# Reading a minibinder interface on a surface-adhesin protein E-like domain

The target is a surface-adhesin protein E-like domain-containing protein from Cyanobacteriota. Its binding site spans several β-strands, neighbouring loops and one face of a helix.

Target sequence: MTATRKALYGFLVFFALTLSACAQTTSTPEASGEWIPVGETKDKNIISIDTGKYSKKDKTATVWVRVDYTTQSKPTVNAIQFYGKFDCDRETYQIERKMQLGLQGETLHDEIIKMESQKPPSDSTEGVVLERVCFENKAGNRF

The binder is a 90-residue miniprotein with a short N-terminal strand followed by helices.

Starting binder: DEVYPYDRSRLNPEGRPRIRARIYARRLRLARSPAQADAILRDFEKALRRAFRRAAGASRRRARRLRALYLYYYRLMVRLYRERLRRLSQ

Every structure and effect described here is computed, not measured. Each variant is made from, and compared with, the best design so far, called the template. Residues belong to the binder unless marked as the target's.

## The end of the first helix

The first variant is p.Leu30Thr. Leu30, in the first helix, rests against target Gln72 and Leu103. The predicted interface is likely worse than the template's. No reliable pose emerges, but threonine is shorter and more polar, and plausibly covers target Leu103 less well. Leu30 stays.

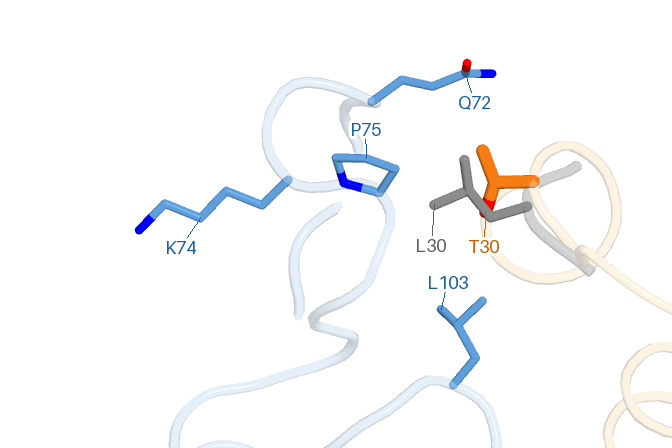
The p.Leu30Thr substitution near target Gln72, Pro75 and Leu103, with the old side chain gray, the new one orange and target residues blue. Only one of the repeated predictions is pictured each time, with dashes for its possible hydrogen bonds; some don't hold up in repeat predictions, and the text doesn't count them.

## The N-terminal strand and its neighbours

Next is p.Tyr4Arg. Tyr4, in the strand, makes a backbone hydrogen bond with target Glu40 and lies against target Thr41 and Lys42. The predicted binding outlook is positive, and this variant becomes the template.

Arg4 keeps the backbone bond but gives up the packing and sits near the like charge of target Lys44. Elsewhere, Arg16 replaces Leu11 against target Pro37, and Arg8 loses a hydrogen bond to target Glu136. These contacts do not explain the gain.

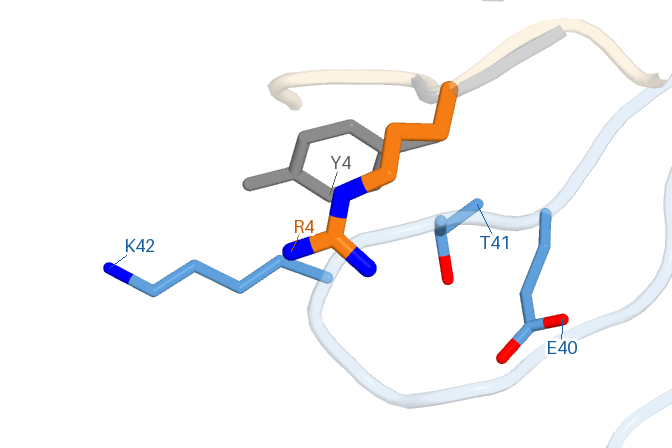
The p.Tyr4Arg substitution beside target Glu40, Thr41 and Lys42.

Now combine p.Val3Tyr, p.Arg8Gln and p.Ile23Tyr. Val3 nestles among target Thr41, Ile47, Asp123, Ser124 and Val128, and its backbone bonds to that of target Asp123. Arg8, in a loop, lies near target Arg132, while Ile23, in the first helix, touches target Ile46 and Asp68. In the modelled complex, this variant binds far less favorably than the template. Its placement is uncertain. Either tyrosine might crowd a site that suits a smaller side chain, but the three effects cannot be separated.

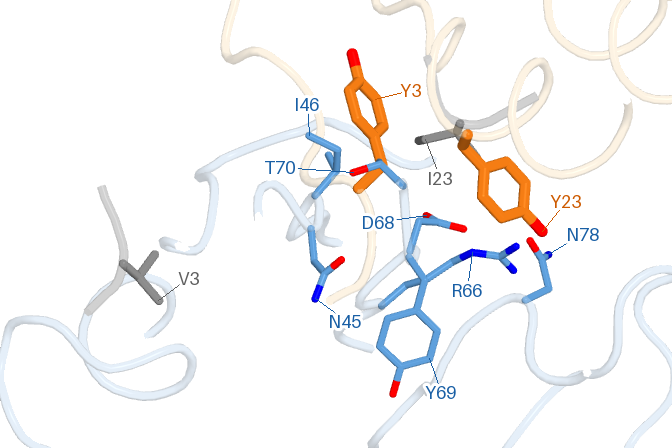
The p.Val3Tyr and p.Ile23Tyr substitutions, with target Ile46, Asp68 and Asn78.

With p.Arg4Phe, a ring replaces the arginine that pairs with the backbone of target Glu40 and lies near target Lys44. Predicted affinity decreases sharply, and no dependable pose is found. Both aromatic residues tried here trail arginine, so this position may prefer a flexible, polar side chain.

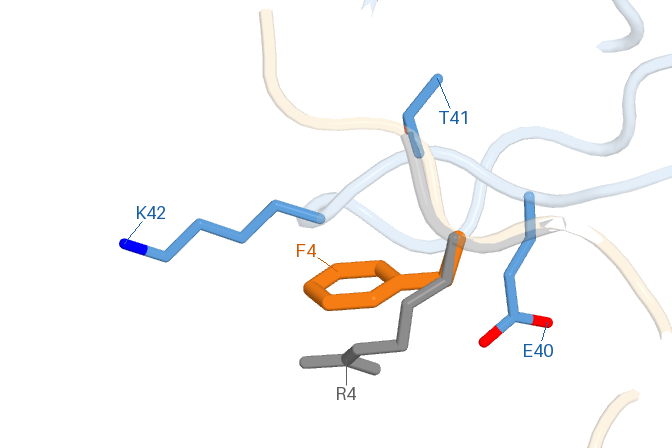
The p.Arg4Phe substitution beside target Glu40, Thr41 and Lys42.

Consider p.Glu2Lys, p.Tyr6Asn and p.Arg22Asp together. Glu2 makes a backbone bond and a salt bridge with target Lys42, and Arg22, in the first helix, forms a salt bridge with target Glu40. Tyr6, just past the strand, lies along target Pro37 to Glu40 and hydrogen-bonds to target Val38, Glu40 and Arg132. The computed binding call is a large loss, with no trustworthy pose. Two charge reversals could turn attraction into repulsion, and asparagine covers less surface than tyrosine. Any of these could be responsible.

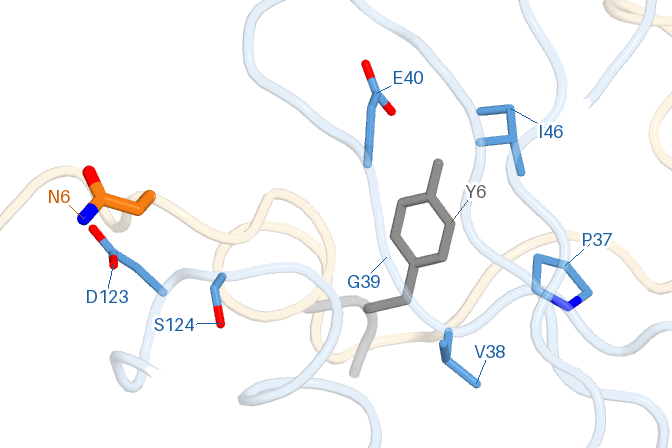
The p.Tyr6Asn substitution beside target Pro37, Val38, Gly39 and Glu40.

The substitution p.Val3Glu alters only the valine seated against target Ile47, Val128 and their neighbours. The predicted interface is likely far worse than the template's, and the binder cannot be placed with confidence. A carboxylate is probably costly to bury against these nonpolar side chains, especially near the acidic target Asp123.

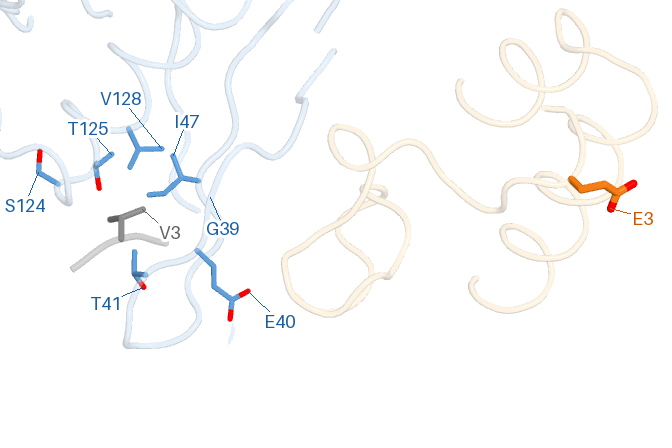
The p.Val3Glu substitution among target Thr41, Ile47, Ser124 and Val128.

The next variant carries p.Arg4Lys, p.Tyr6Leu and p.Ile23Leu. Arg4 pairs with target Glu40, Tyr6 covers target Pro37 to Glu40, and Ile23 meets target Ile46 and Asp68. The predicted binding outlook is strongly negative, and the pose is unresolved. Keeping charge or hydrophobicity is evidently not enough. Losing the ring and hydroxyl of Tyr6 is one possible cause, though it is not isolated.

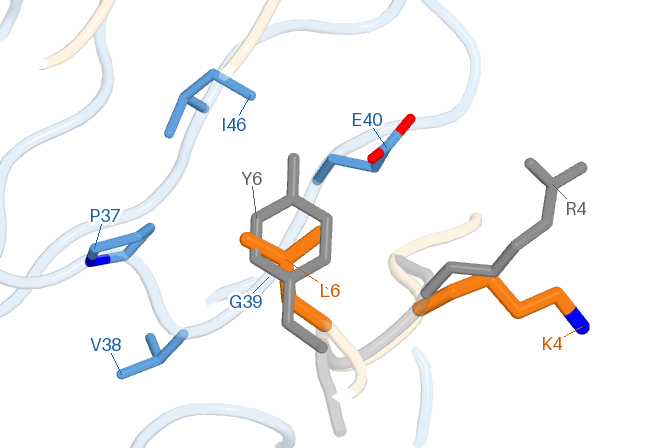
The p.Tyr6Leu and p.Arg4Lys substitutions, with target Pro37, Val38, Gly39 and Glu40.

## The strand and the target's Tyr69 loop

Here p.Glu2Leu and p.Arg4Asn accompany p.Arg26Asp. Glu2 and Arg4 pair with target Lys42 and Glu40, respectively. Arg26, in the first helix, lies along target Tyr69 to Thr71 and hydrogen-bonds to the backbone of target Thr71, Lys74 and Val77. The modelled variant binds far less favorably than the template and has no settled pose. Leucine cannot form Glu2's salt bridge, and aspartate cannot donate Arg26's hydrogen bonds, but the blame cannot be apportioned.

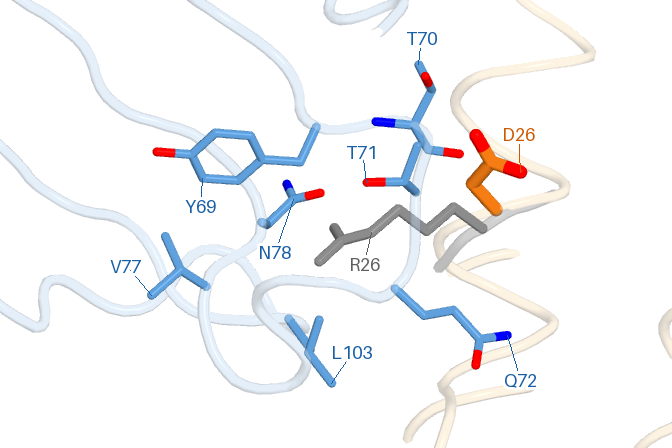
The p.Arg26Asp substitution near target Tyr69, Thr70, Thr71 and Val77.

A single substitution, p.Arg26Asn, replaces the same arginine and its bonds to the target loop. Predicted affinity increases greatly, and this variant becomes the template.

Asn26 hydrogen-bonds to the backbone of target Tyr69 and rests against target Thr70, while Leu11 regains contact with target Pro37. A short, neutral amide may let the helix settle against the loop without confining a long, charged side chain. More hydrogen bonds need not mean a better interface.

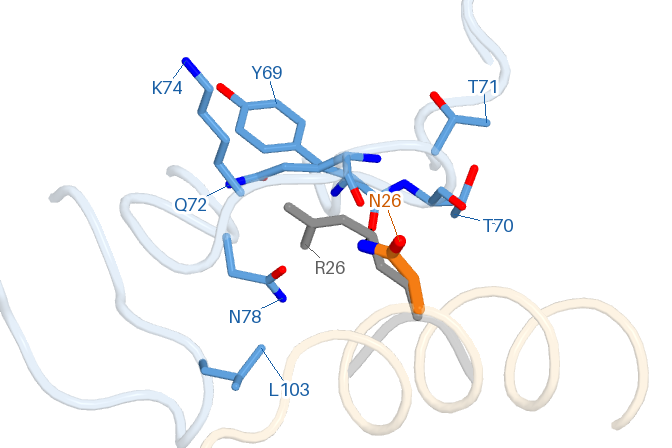
The p.Arg26Asn substitution beside target Tyr69, Thr70, Thr71 and Gln72.

## The strand and the target's Ile36–Glu40 edge

The substitution p.Val3Leu adds one carbon to the residue that sits by target Ile47 and Val128 and pairs with target Asp123. The computed binding call is a large loss. Leu3 touches the same neighbours, but the backbone bond to target Asp123 disappears. Valine's compact, β-branched shape probably holds the strand where that bond can form.

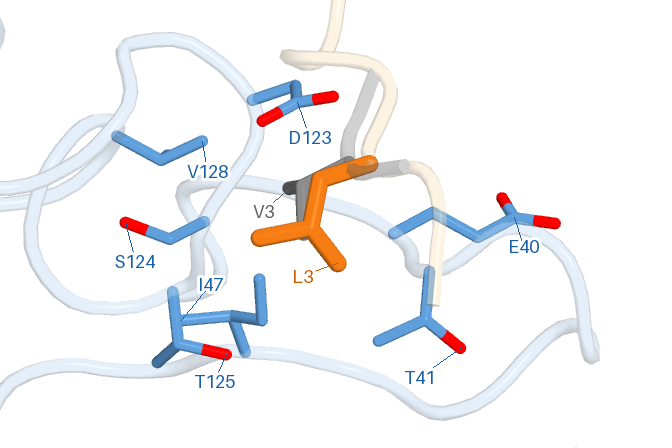
The p.Val3Leu substitution among target Ile47, Asp123, Ser124 and Val128.

Now take p.Tyr6Asp, p.Arg22Tyr and p.Ala39Asn. Tyr6 and Arg22 both engage target Glu40, while Ala39, in the second helix, only grazes target Gln104. The predicted interface is likely far worse than the template's, and no convincing pose appears. The variant removes a salt-bridge partner of target Glu40 and probably puts a negative charge beside it. Either could hurt, and a role for Asn39 is not excluded.

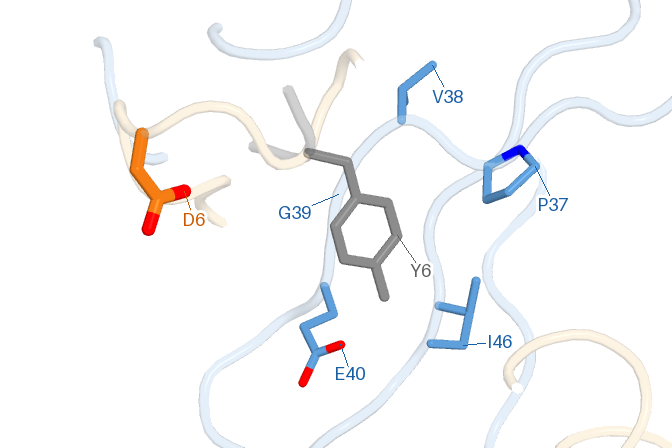
The p.Tyr6Asp substitution beside target Pro37, Val38, Gly39 and Glu40.

In p.Arg16Lys, the residue replaced lies in the first helix against target Ile36. The predicted binding outlook is strongly negative. Lys16 finds no lasting contact, and the pose shifts: Glu2 trades its backbone bond with target Lys42 for one with target Asp123, and Ile23 replaces Ile19 against target Pro37. Since the charge is unchanged, arginine's longer reach and flat guanidinium group may be what matters.

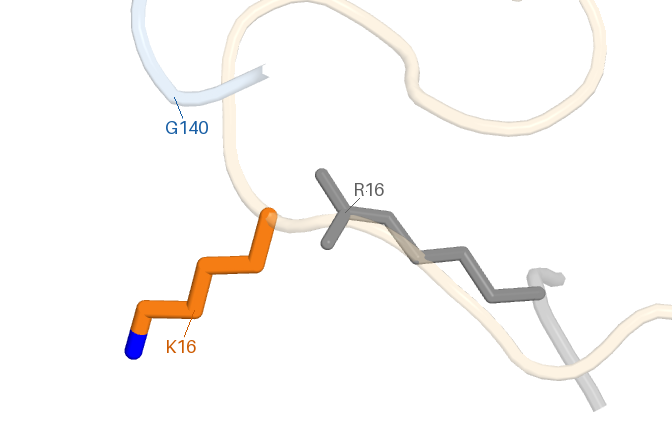
The p.Arg16Lys substitution, shown with target Gly140.

## The helical periphery and the strand

The next combination is p.Arg20Leu, p.Phe44Tyr and p.Tyr73His, one substitution in each of three helices. Arg20 brushes target Trp35, and the other two make no consistent target contact. The modelled variant binds more favorably than the template and takes its place.

None of the new residues holds onto the target. However, Asn26 gains a hydrogen bond to target Gln72, and Arg50 now touches and hydrogen-bonds to target Gly33. The benefit may come indirectly through helix packing, and no single substitution can be credited.

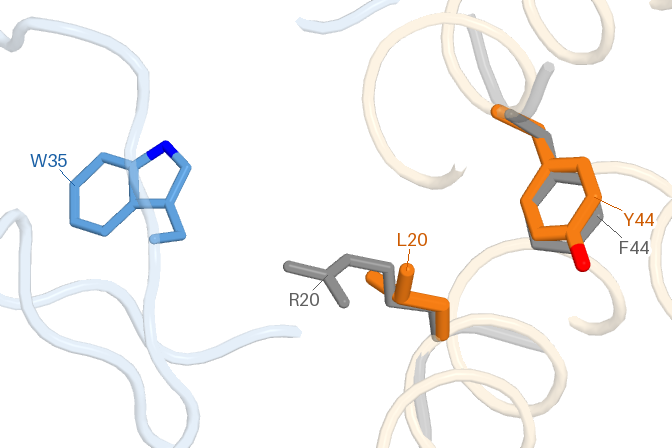
The p.Arg20Leu and p.Phe44Tyr substitutions, with target Trp35.

On this template, p.Val3Leu is combined with p.Arg8Gly and p.Ala35Glu. Val3 still pairs with target Asp123, Arg8 skims target Arg132, Glu136 and Phe143, and Ala35 has no regular target partner. Predicted affinity decreases sharply. The binder shifts, and none of the three new residues keeps a contact. Arg4 and Tyr6 lose their bonds to target Glu40 and Arg132, respectively. Leu3 could account for the loss, given its earlier result, though a flexible Gly8 may contribute.

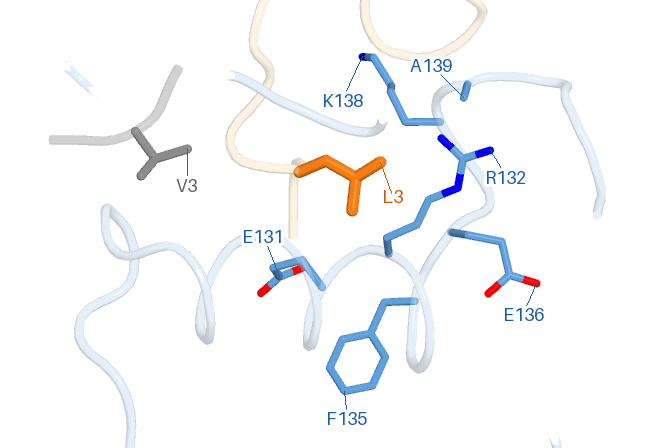
The p.Val3Leu substitution, shown with target Arg132, Phe135 and Glu136.

With p.Pro5Arg, the residue replaced is the strand proline that leans on target Val128. The computed binding call is essentially no change, so the template stays. Arg5 keeps that contact, and Leu30 picks up one with target Lys74. Arginine's aliphatic stem can probably stand in for the proline ring.

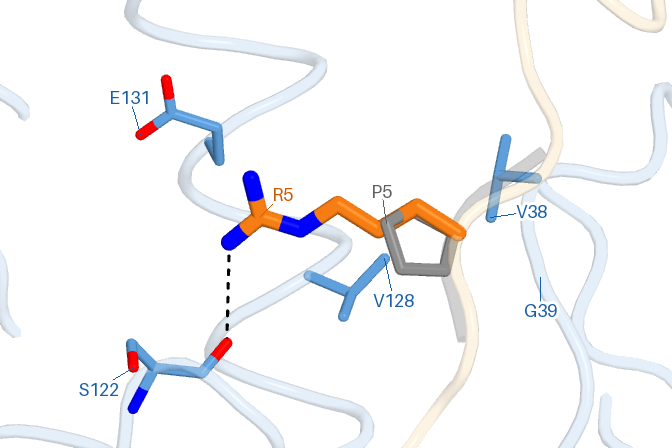
The p.Pro5Arg substitution near target Val128 and Glu131.

Then p.Val3Leu is made alone on the current template, where Val3 touches target Ile47, Asp123, Ser124 and Val128. The predicted interface is likely far worse than the template's. Leu3 reaches target Thr41 instead of Ile47 and again lacks the backbone bond to target Asp123. Asn26 also loses its bond to target Gln72. The longer side chain again seems to unseat the strand.

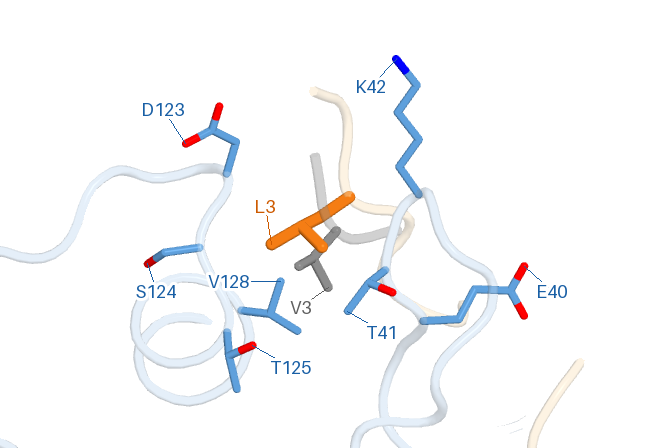
The p.Val3Leu substitution among target Thr41, Asp123, Ser124 and Val128.

## What the target asks of a binder

The best design carries p.Tyr4Arg, p.Arg20Leu, p.Arg26Asn, p.Phe44Tyr and p.Tyr73His. It is predicted to bind far better than the starting design, with a confidently modelled interface.

Final binder: DEVRPYDRSRLNPEGRPRILARIYANRLRLARSPAQADAILRDYEKALRRAFRRAAGASRRRARRLRALYLYHYRLMVRLYRERLRRLSQ

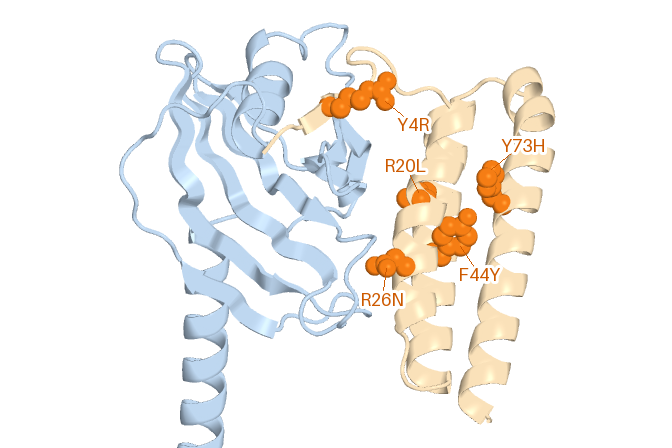
The final complex, with the target pale blue, the binder pale orange and side chains that differ from the start as orange spheres.

The predictions favor a short strand whose backbone pairs with target Glu40, Lys42 and Asp123. Position 3 calls for compact valine against target Ile47 and Val128, position 4 prefers arginine to an aromatic ring, and position 5 accepts proline or arginine. Tyr6 along target Pro37 to Glu40 and the Arg22 salt bridge to target Glu40 look worth keeping, though both are replaced only in combinations.

Along the first helix, the predictions favor arginine at 16 against target Ile36, a short neutral amide at 26 beside target Tyr69, and leucine at 30 against target Leu103. Nonpolar Ile19 and Ile23 cover target Ile46. They argue against extra bulk or negative charge at 3, lysine at 16 and threonine at 30: where this target is closely contacted, shape appears to matter as much as chemical class.